User: An arginine stands beside a largely nonpolar patch on my target, gluconate 2-dehydrogenase subunit 3 from Pseudomonadota. How do mutations in a 63-residue minibinder affect its fit to this site?

The target is: MLSQSGVISELSGLEQETLLCVVSHMIPPSEELRLPGASDAKIFADILRSIGRDLPALRRALYVLNEMAGQRLDALAPAHQATLVTSYRSTHPDLAAVLGAVTVRCYYRDDRVMASLGMERRPPFPLGFDVPQGDWSLLEPVRLRGKIYRDVY

The starting binder is: SGGVAPENWPWVELFVEILKKIMGITDPAEEQYYLEKLRNMPNPLEAFAELIRIIKEYKRANA

A model of the two together, with the target as the first chain:
């Protein structure tokens, strides 16, 4: 399968299934807070659409995760998946951070998630977080001014 | 990521704004406390999980 929910992605079908599985464990739904999980079709489509420059790092993260699973994370029983994702986050924190970053940035900009958290529907940051790798603004990260820009020192 | 990570996490400031709105935080010292707490998380997912935990505890305490 080359796309999910009509979204064209450079990830393989296996990579997409692995990603769907891992995000479902990273951010499960919350009845208490009336929040969808990150595997929600709209949110996941946004993740696939928004990979951008993270693609090489994301593919490596998914590869290592599937190696830990013995071949395919999504082939394991859900309880085993959960245990393995927890172990992965501990043993491969840099790779887990890649998966978490691509997930969280799409999750909290969803209008249902924003509404359940009491926020305005307007994004607090410009959607232009397509800034170059290493854009370190020590002054004010929330005031990303101007355009896509090469990383700073 | 020892210490203050060089990664720029703009979503951490969003998370603090969410806490401010839900918990009615107006004290700059309290705002700074939560900002540092979330920035010291190992990654954005752990920061988000902590955000959710704080919100749940607040709502339960104020139910």
């Amino acid at each position: 399968m080359l796309s999910q929910s009509g979204v064209i992605s450079e990830l393989s079908g296996l990579e997409q299934e692995t990603l769907l599985c891992v995000v479902s464990h990273m951010i499960p739904p919350s009845e208490e807070l009336r929040l969808p999980g990150a595997s929600d079709a709209k949110i996941f489509a946004d993740i696939l659409r928004s990979i951008g420059r993270d693609l090489p790092a994301l593919r490596r993260a998914l590869y290592v995760l599937n190696e830990m699973a013995g071949q395919r994370l999504d082939a394991l029983a859900p309880a085993h998946q959960a245990t393995l994702v927890t172990s992965y986050r501990s043993t491969h924190p840099d790779l887990a951070a890649v998966l978490g970053a691509v997930t969280v940035r799409c999750y909290y900009r969803d209008d249902r998630v924003m509404a359940s958290l009491g926020m305005e529907r307007r994004p607090p940051f410009p959607l232009g977080f397509d800034v170059p790798q290493g854009d370190w603004s020590l002054l004010e990260p929330v005031r990303l001014r101007g355009k896509i820009y090469r990383d700073v020192y | 990521s020892g210490g203050v990570a060089p990664e720029n996490w703009p979503w951490v400031e969003l998370f603090v704004e969410i806490l401010k709105k839900i918990m009615g935080i107006t004290d700059p010292a309290e705002e700074q406390y939560y900002l540092e707490k979330l920035r010291n998380m190992p990654n954005p997912l752990e920061a988000f999980a902590e955000l959710i935990r704080i919100i749940k505890e607040y709502k339960r305490a104020n139910a």

Model: All structures and binding effects here are computed predictions, with no experimental measurement behind them. Each design is compared with its parent, the best design up to that point, and mutations always refer to the binder.

User: What happens with N8S and K21Y together?

Model: The design is a poorer predicted binder. In the parent's first helix, Asn8 has no steady partner, while Lys21 lies against the target's loop residues Gly118 and Met119. A rigid ring may follow that loop less well than a flexible lysine, but the variant cannot be placed reliably on the target, and the two effects cannot be separated.

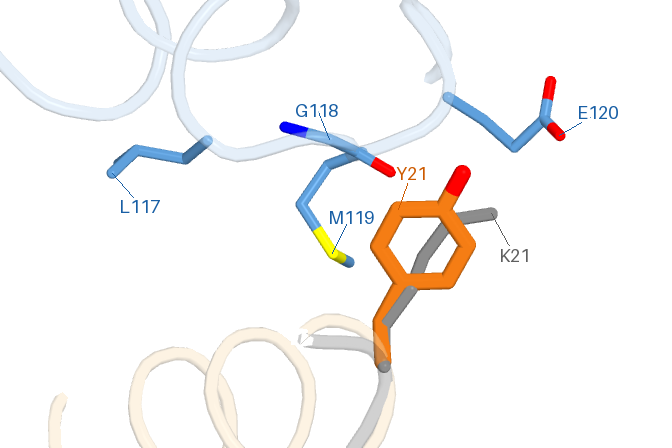
K21Y laid onto the parent's pose, with the old side chain gray, the new one orange, and target Leu117, Gly118, Met119 and Glu120 blue. Here and below, any dashes link polar atoms that lie close in one sampled model; the description keeps to bonds found in a majority of the models.

User: And R39Y with P44W?

Model: That pair brings a large predicted loss. Binder Arg39, in helix 2, makes no lasting target contact, whereas Pro44, in helix 3, rests on target Ala101. The new contacts are uncertain. Tryptophan may be too bulky so close to a target helix, though R39Y could also contribute.

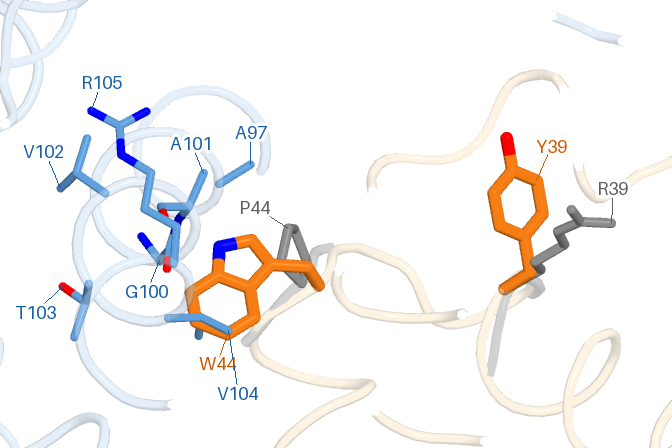
P44W and R39Y overlaid on the parent's pose, with target Ala97, Ala101, Val104 and Arg105.

User: What does E46Y do?

Model: It makes a far poorer predicted binder. Glu46, in binder helix 3, forms a salt bridge with target Arg89, which neutral tyrosine cannot reproduce. No dependable binding arrangement emerges, suggesting that an acidic partner for this arginine matters.

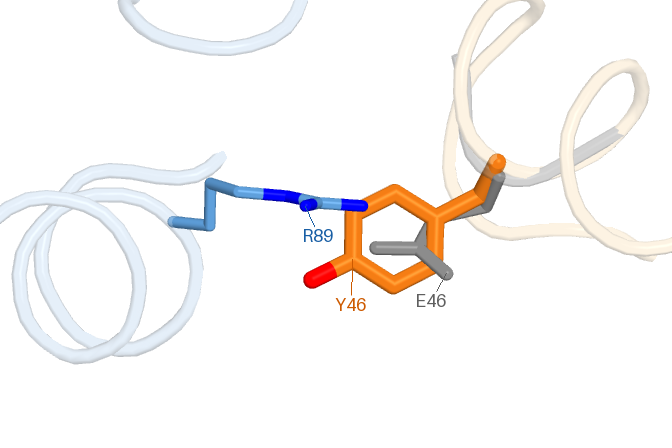
E46Y superimposed on the parent's pose, with target Arg89.

User: How about F48V?

Model: The predicted loss is large. Phe48 extends from binder helix 3 to target Ile27 and Tyr107. The variant's placement is unresolved, but valine is probably too short to fill the ring's space, and it is also less suited to a helix.

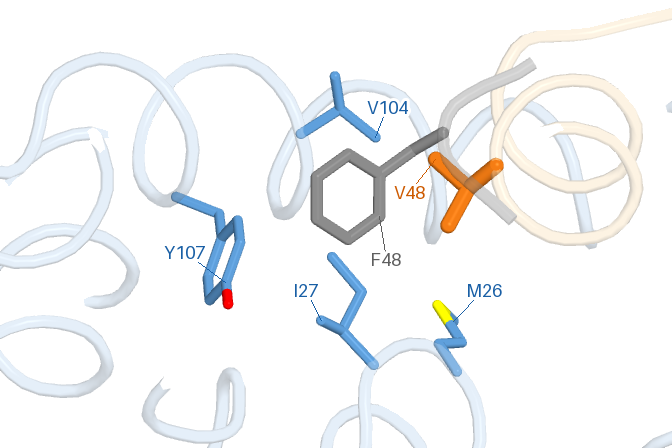
F48V with target Met26, Ile27, Val104 and Tyr107.

User: Further along that helix, what about K56V?

Model: This is a poorer predicted binder. Binder Lys56 lies against target Glu32 and Leu33, a pair suited to its positive tip and long hydrocarbon stem. Valine has neither the charge nor the reach, which may explain the result, although its own contacts are unclear.

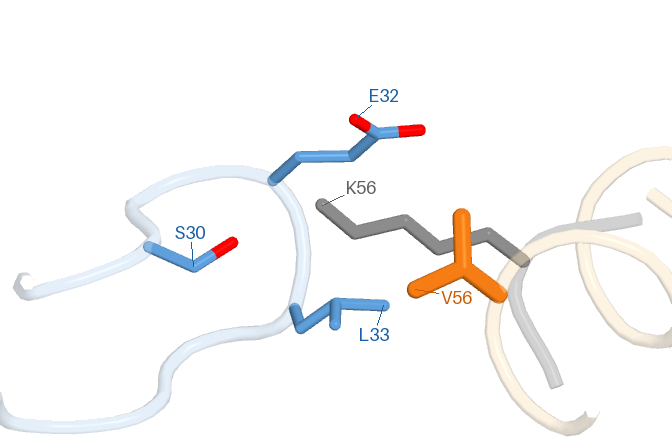
K56V with target Ser30, Glu32 and Leu33.

User: What comes of combining I18Y and L45V?

Model: A predicted loss follows. Ile18, in binder helix 1, touches target Leu117 and Met119. Leu45, in binder helix 3, nestles among target Met26, Ile27, Arg89, Gly100 and Val104. Tyrosine might crowd the first patch and valine underfill the second, but the variant has no trustworthy pose, and either mutation could be responsible.

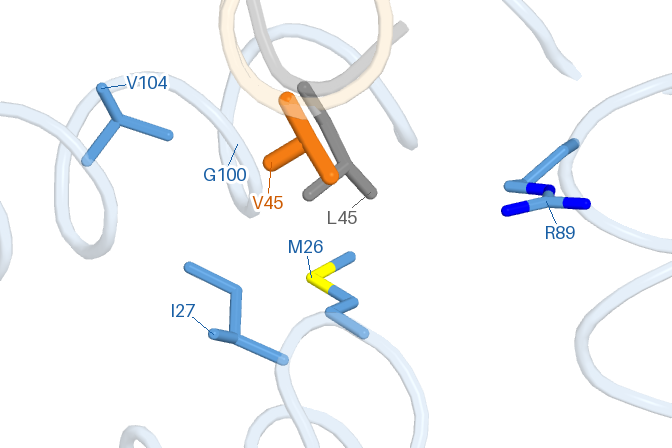
L45V with target Met26, Ile27, Arg89, Gly100 and Val104.

User: And L45F alone?

Model: It too is a poorer predicted binder. Phenylalanine keeps the nonpolar character of binder Leu45, yet the complex is no longer well defined. The hollow around target Met26 and Val104 may select for shape, fitting a branched leucine better than a flat ring.

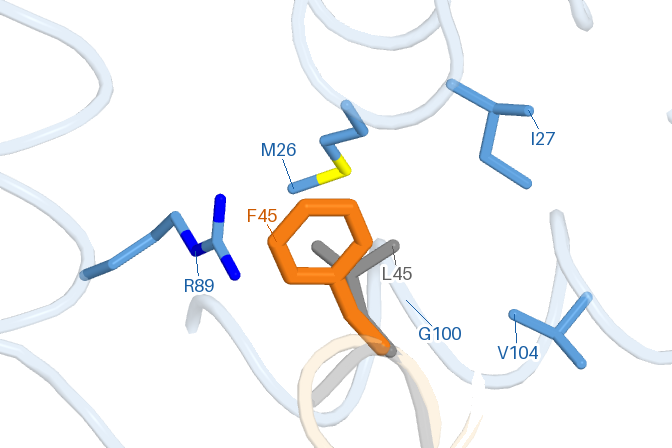
L45F laid onto the parent's pose, with target Met26, Ile27, Arg89, Gly100 and Val104.

User: How does N43H with K59S fare?

Model: It shows a large predicted loss. Asn43, in a binder loop, only grazes target Ala97, while Lys59, in helix 3, leans on target Leu33. Short serine could leave that leucine less covered, or histidine could disturb the loop. Without a settled pose or separate mutations, the cause stays open.

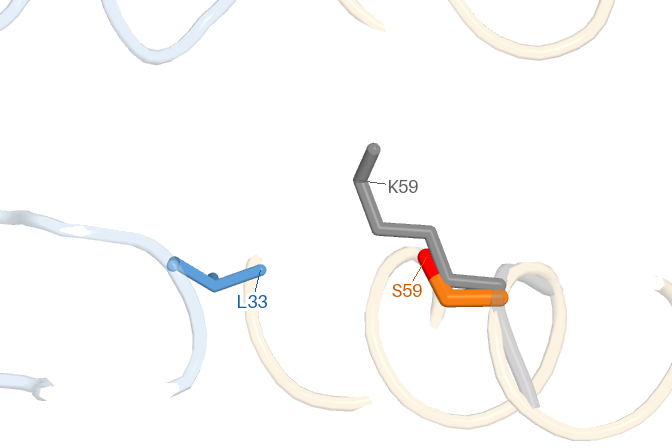
K59S overlaid on the parent's pose, with target Leu33.

User: What about K21E?

Model: The result is a much poorer predicted binder. Binder Lys21 lies along target Gly118 and Met119, and the next target residue is Glu120. Placing a negative charge near that acidic residue could cause repulsion, though the new glutamate cannot be located with confidence.

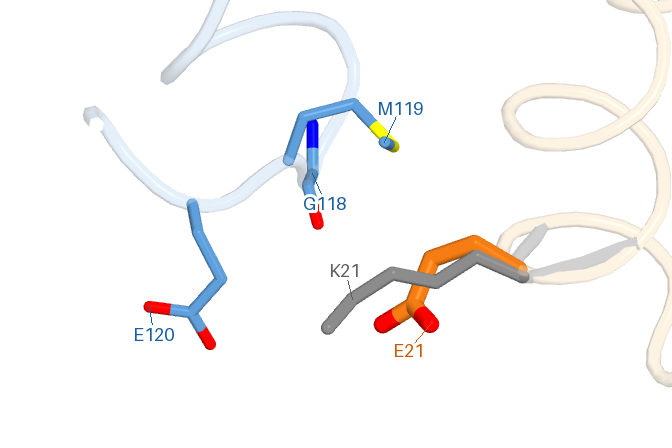
K21E superimposed on the parent's pose, with target Gly118, Met119 and Glu120.

User: And the charge reversal R60E?

Model: That is a predicted loss. Arg60, late in binder helix 3, forms a salt bridge with target Glu32. The variant's geometry is uncertain, but the mutation presumably replaces an attraction with two like charges.

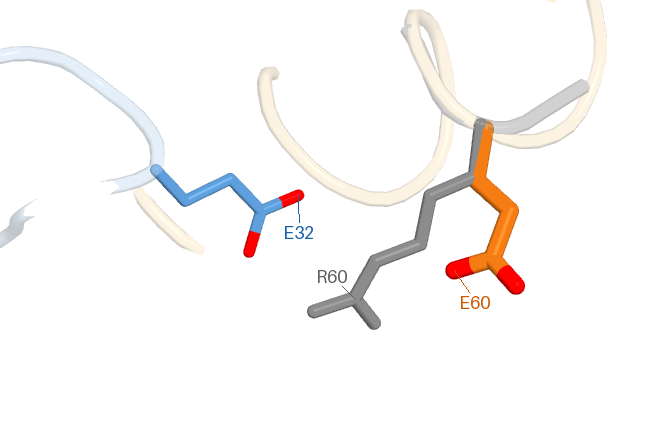
R60E laid onto the parent's pose, with target Glu32.

User: What does P44Y do by itself?

Model: It produces a far poorer predicted binder. Compact binder Pro44 sits against target Ala101, and with tyrosine there no clear pose is found. Together with the design containing P44W, this suggests too little room for a large aromatic side chain.

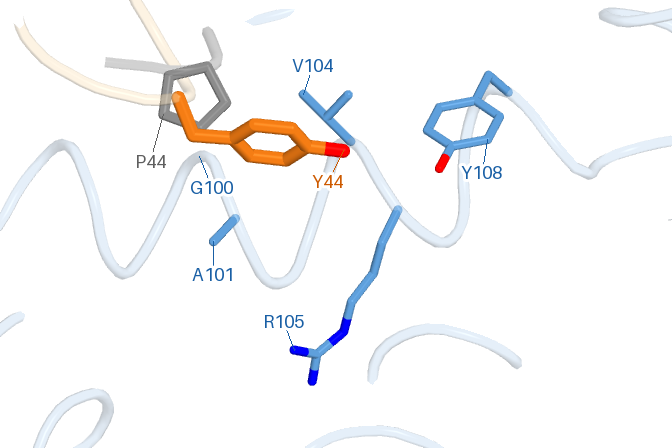
P44Y with target Gly100, Ala101, Val104, Arg105 and Tyr108.

User: How does F48P compare with the parent?

Model: It gives a large predicted loss. The binder gives up the ring that meets target Ile27 and Tyr107, and its placement becomes unreliable. Proline also lacks the backbone hydrogen bond donor that a helix uses, so it may distort helix 3.

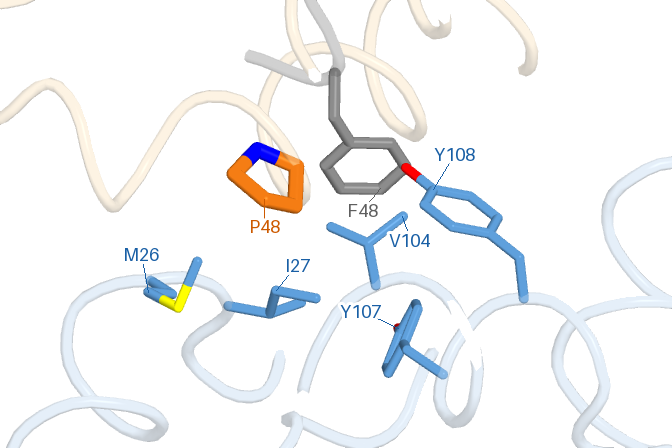
F48P with target Met26, Ile27, Val104, Tyr107 and Tyr108.

User: What about N8H plus K56G?

Model: The pair makes a poorer predicted binder. Binder Asn8 has no regular target partner, while glycine at 56 removes the side chain that meets target Glu32 and Leu33 and may loosen the helix. That reading agrees with K56V, but the new contacts are unknown and N8H may play a part.

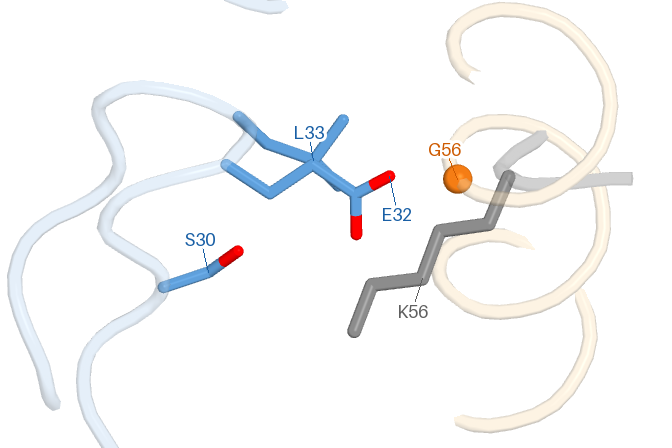
K56G with target Ser30, Glu32 and Leu33.

User: What happens with A49E?

Model: This is a far better predicted binder, and it replaces the starting design as the parent. Ala49, in binder helix 3, has no steady target contact, whereas Glu49 forms a salt bridge with target Arg89. The binder shifts, and its Glu46 loses its own bridge to that arginine. Since one bridge replaces another, the benefit plausibly comes from a better placed acid or from the adjusted seating of the binder.

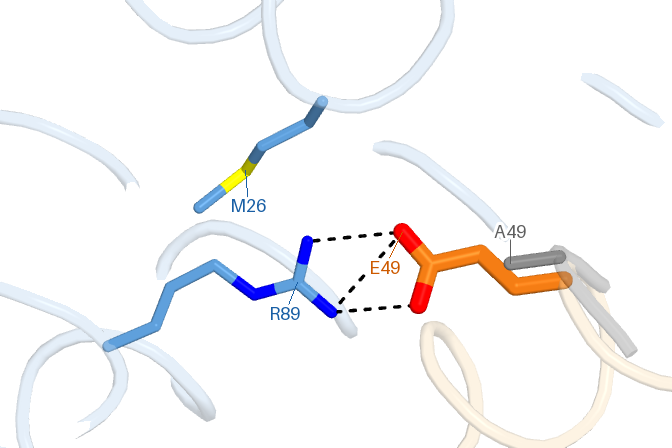
A49E with target Met26 and Arg89.

User: On that parent, what does W9V do?

Model: Predicted binding is about the same, so the mutation is not kept. Neither tryptophan nor valine at this position in binder helix 1 touches the target consistently. The pose shifts, but this side chain seems to contribute little.

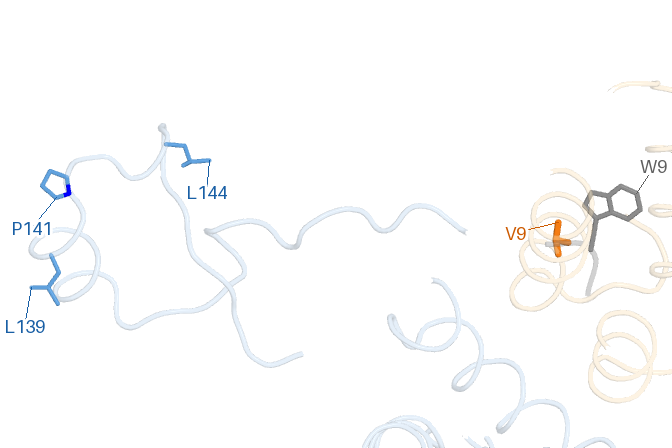
W9V with target Leu139, Pro141 and Leu144.

User: And W11V together with P44L?

Model: They bring a predicted gain, and both pass into the new parent. In binder helix 1, Trp11 only brushes target Tyr108, and Val11 just as lightly touches target Val104 and Arg105. Binder Leu44 rests on target Ala101 and Val104, as the proline does in the A49E parent. The pose moves, with binder Asn8 gaining a hydrogen bond to target Arg105 and binder Leu45 losing contact with target Ile27.

Leucine may fit where aromatic rings seem too large, or the smaller residue at 11 may let helix 1 settle differently. Neither mutation can be credited alone.

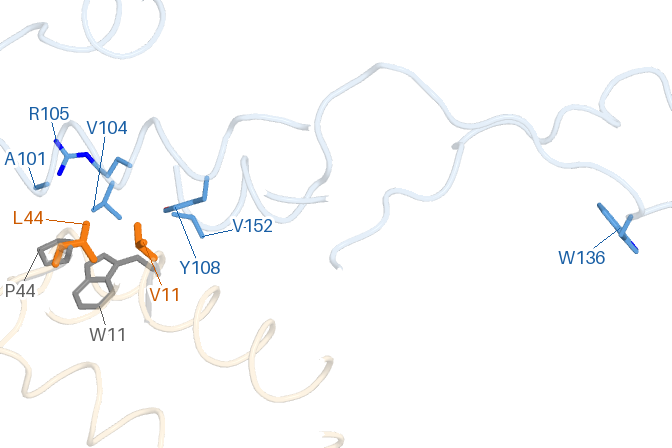
P44L and W11V with target Ala101, Val104, Arg105 and Tyr108.

User: What is the effect of F48H?

Model: The design is a better predicted binder and becomes the parent. Before the mutation, binder Phe48 contacts target Ile27, Val104 and Tyr107. His48 keeps Ile27 and Val104 but trades Tyr107 for Tyr108, with which it also forms a hydrogen bond. Binder Ile18 additionally reaches target Met114. Unlike valine or proline, tried in the starting design, histidine preserves a flat ring, so it probably fills the space while its nitrogens supply a polar partner.

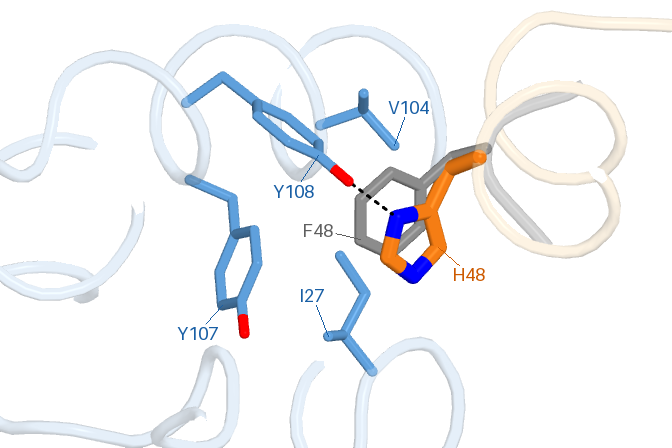
F48H with target Ile27, Val104, Tyr107 and Tyr108.

User: How about L14Q with I52M?

Model: There is essentially no predicted change, and the parent stays. In binder helix 1, Gln14 retains leucine's contact with target Met114 and adds a hydrogen bond to the backbone of target Tyr108. In helix 3, Met52 touches target Leu35 where isoleucine touches Leu33. The cost of removing water from glutamine may offset its new bond, or the two mutations may cancel.

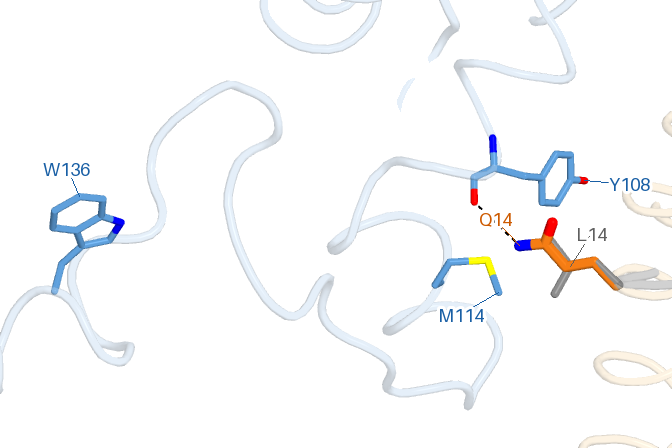
L14Q with target Tyr108, Met114 and Trp136.

User: And I52Y?

Model: It comes out level with the parent in predicted binding and is not carried forward. Binder Ile52 contacts target Leu33. Tyrosine keeps that contact, reaches target Leu35 and hydrogen bonds to target Tyr107, but binder Ile55 loses its hold on Leu33. The added interactions may merely compensate for the lost one.

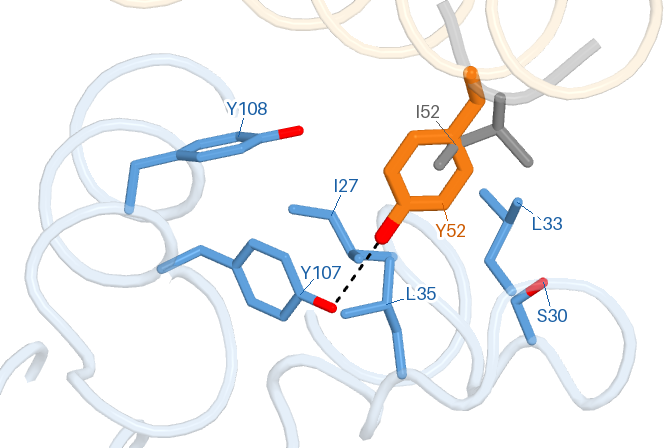
I52Y with target Leu33, Leu35 and Tyr107 among the residues drawn.

User: Which design is best overall?

Model: The one carrying W11V, P44L, F48H and A49E. It is a far better predicted binder than the start, with a confidently modelled interface.

Its sequence is: SGGVAPENWPVVELFVEILKKIMGITDPAEEQYYLEKLRNMPNLLEAHEELIRIIKEYKRANA

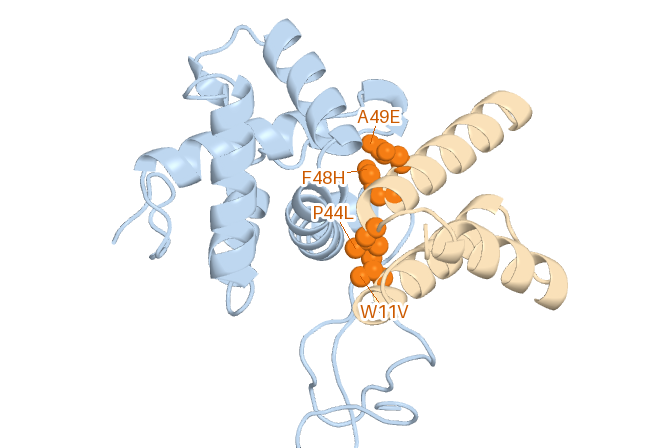
The whole final complex, with the target pale blue, the binder pale orange and the side chains changed by W11V, P44L, F48H and A49E as orange spheres.

User: So what does this target want from a binder?

Model: The predictions favor an interface built around binder helix 3, with glutamate at 49 to pair with target Arg89. They favor histidine at 48, a ring that both covers target Ile27 and Val104 and hydrogen bonds to Tyr108. Leucine suits binder position 45 and fits at 44, though its benefit there is seen only alongside W11V. Further along, binder Ile52, Ile55, Lys56 and Lys59 surround target Leu33, and binder Arg60 pairs with target Glu32.

From binder helix 1, Leu14, Phe15, Ile18 and Ile22 offer nonpolar surface to the target's Tyr108, Met114, Leu117 and Met119. Binder Lys21 follows the adjoining target loop, and binder Asn8 hydrogen bonds to target Arg105.

The predictions argue against large aromatics at binder positions 44 and 45, valine or proline at 48, acids at 21 or 60, short side chains at 56, and leaving target Arg89 without an acidic partner. Binder positions 9, 14 and 52 appear more tolerant, and an added hydrogen bond at 14 or 52 does not guarantee a predicted gain.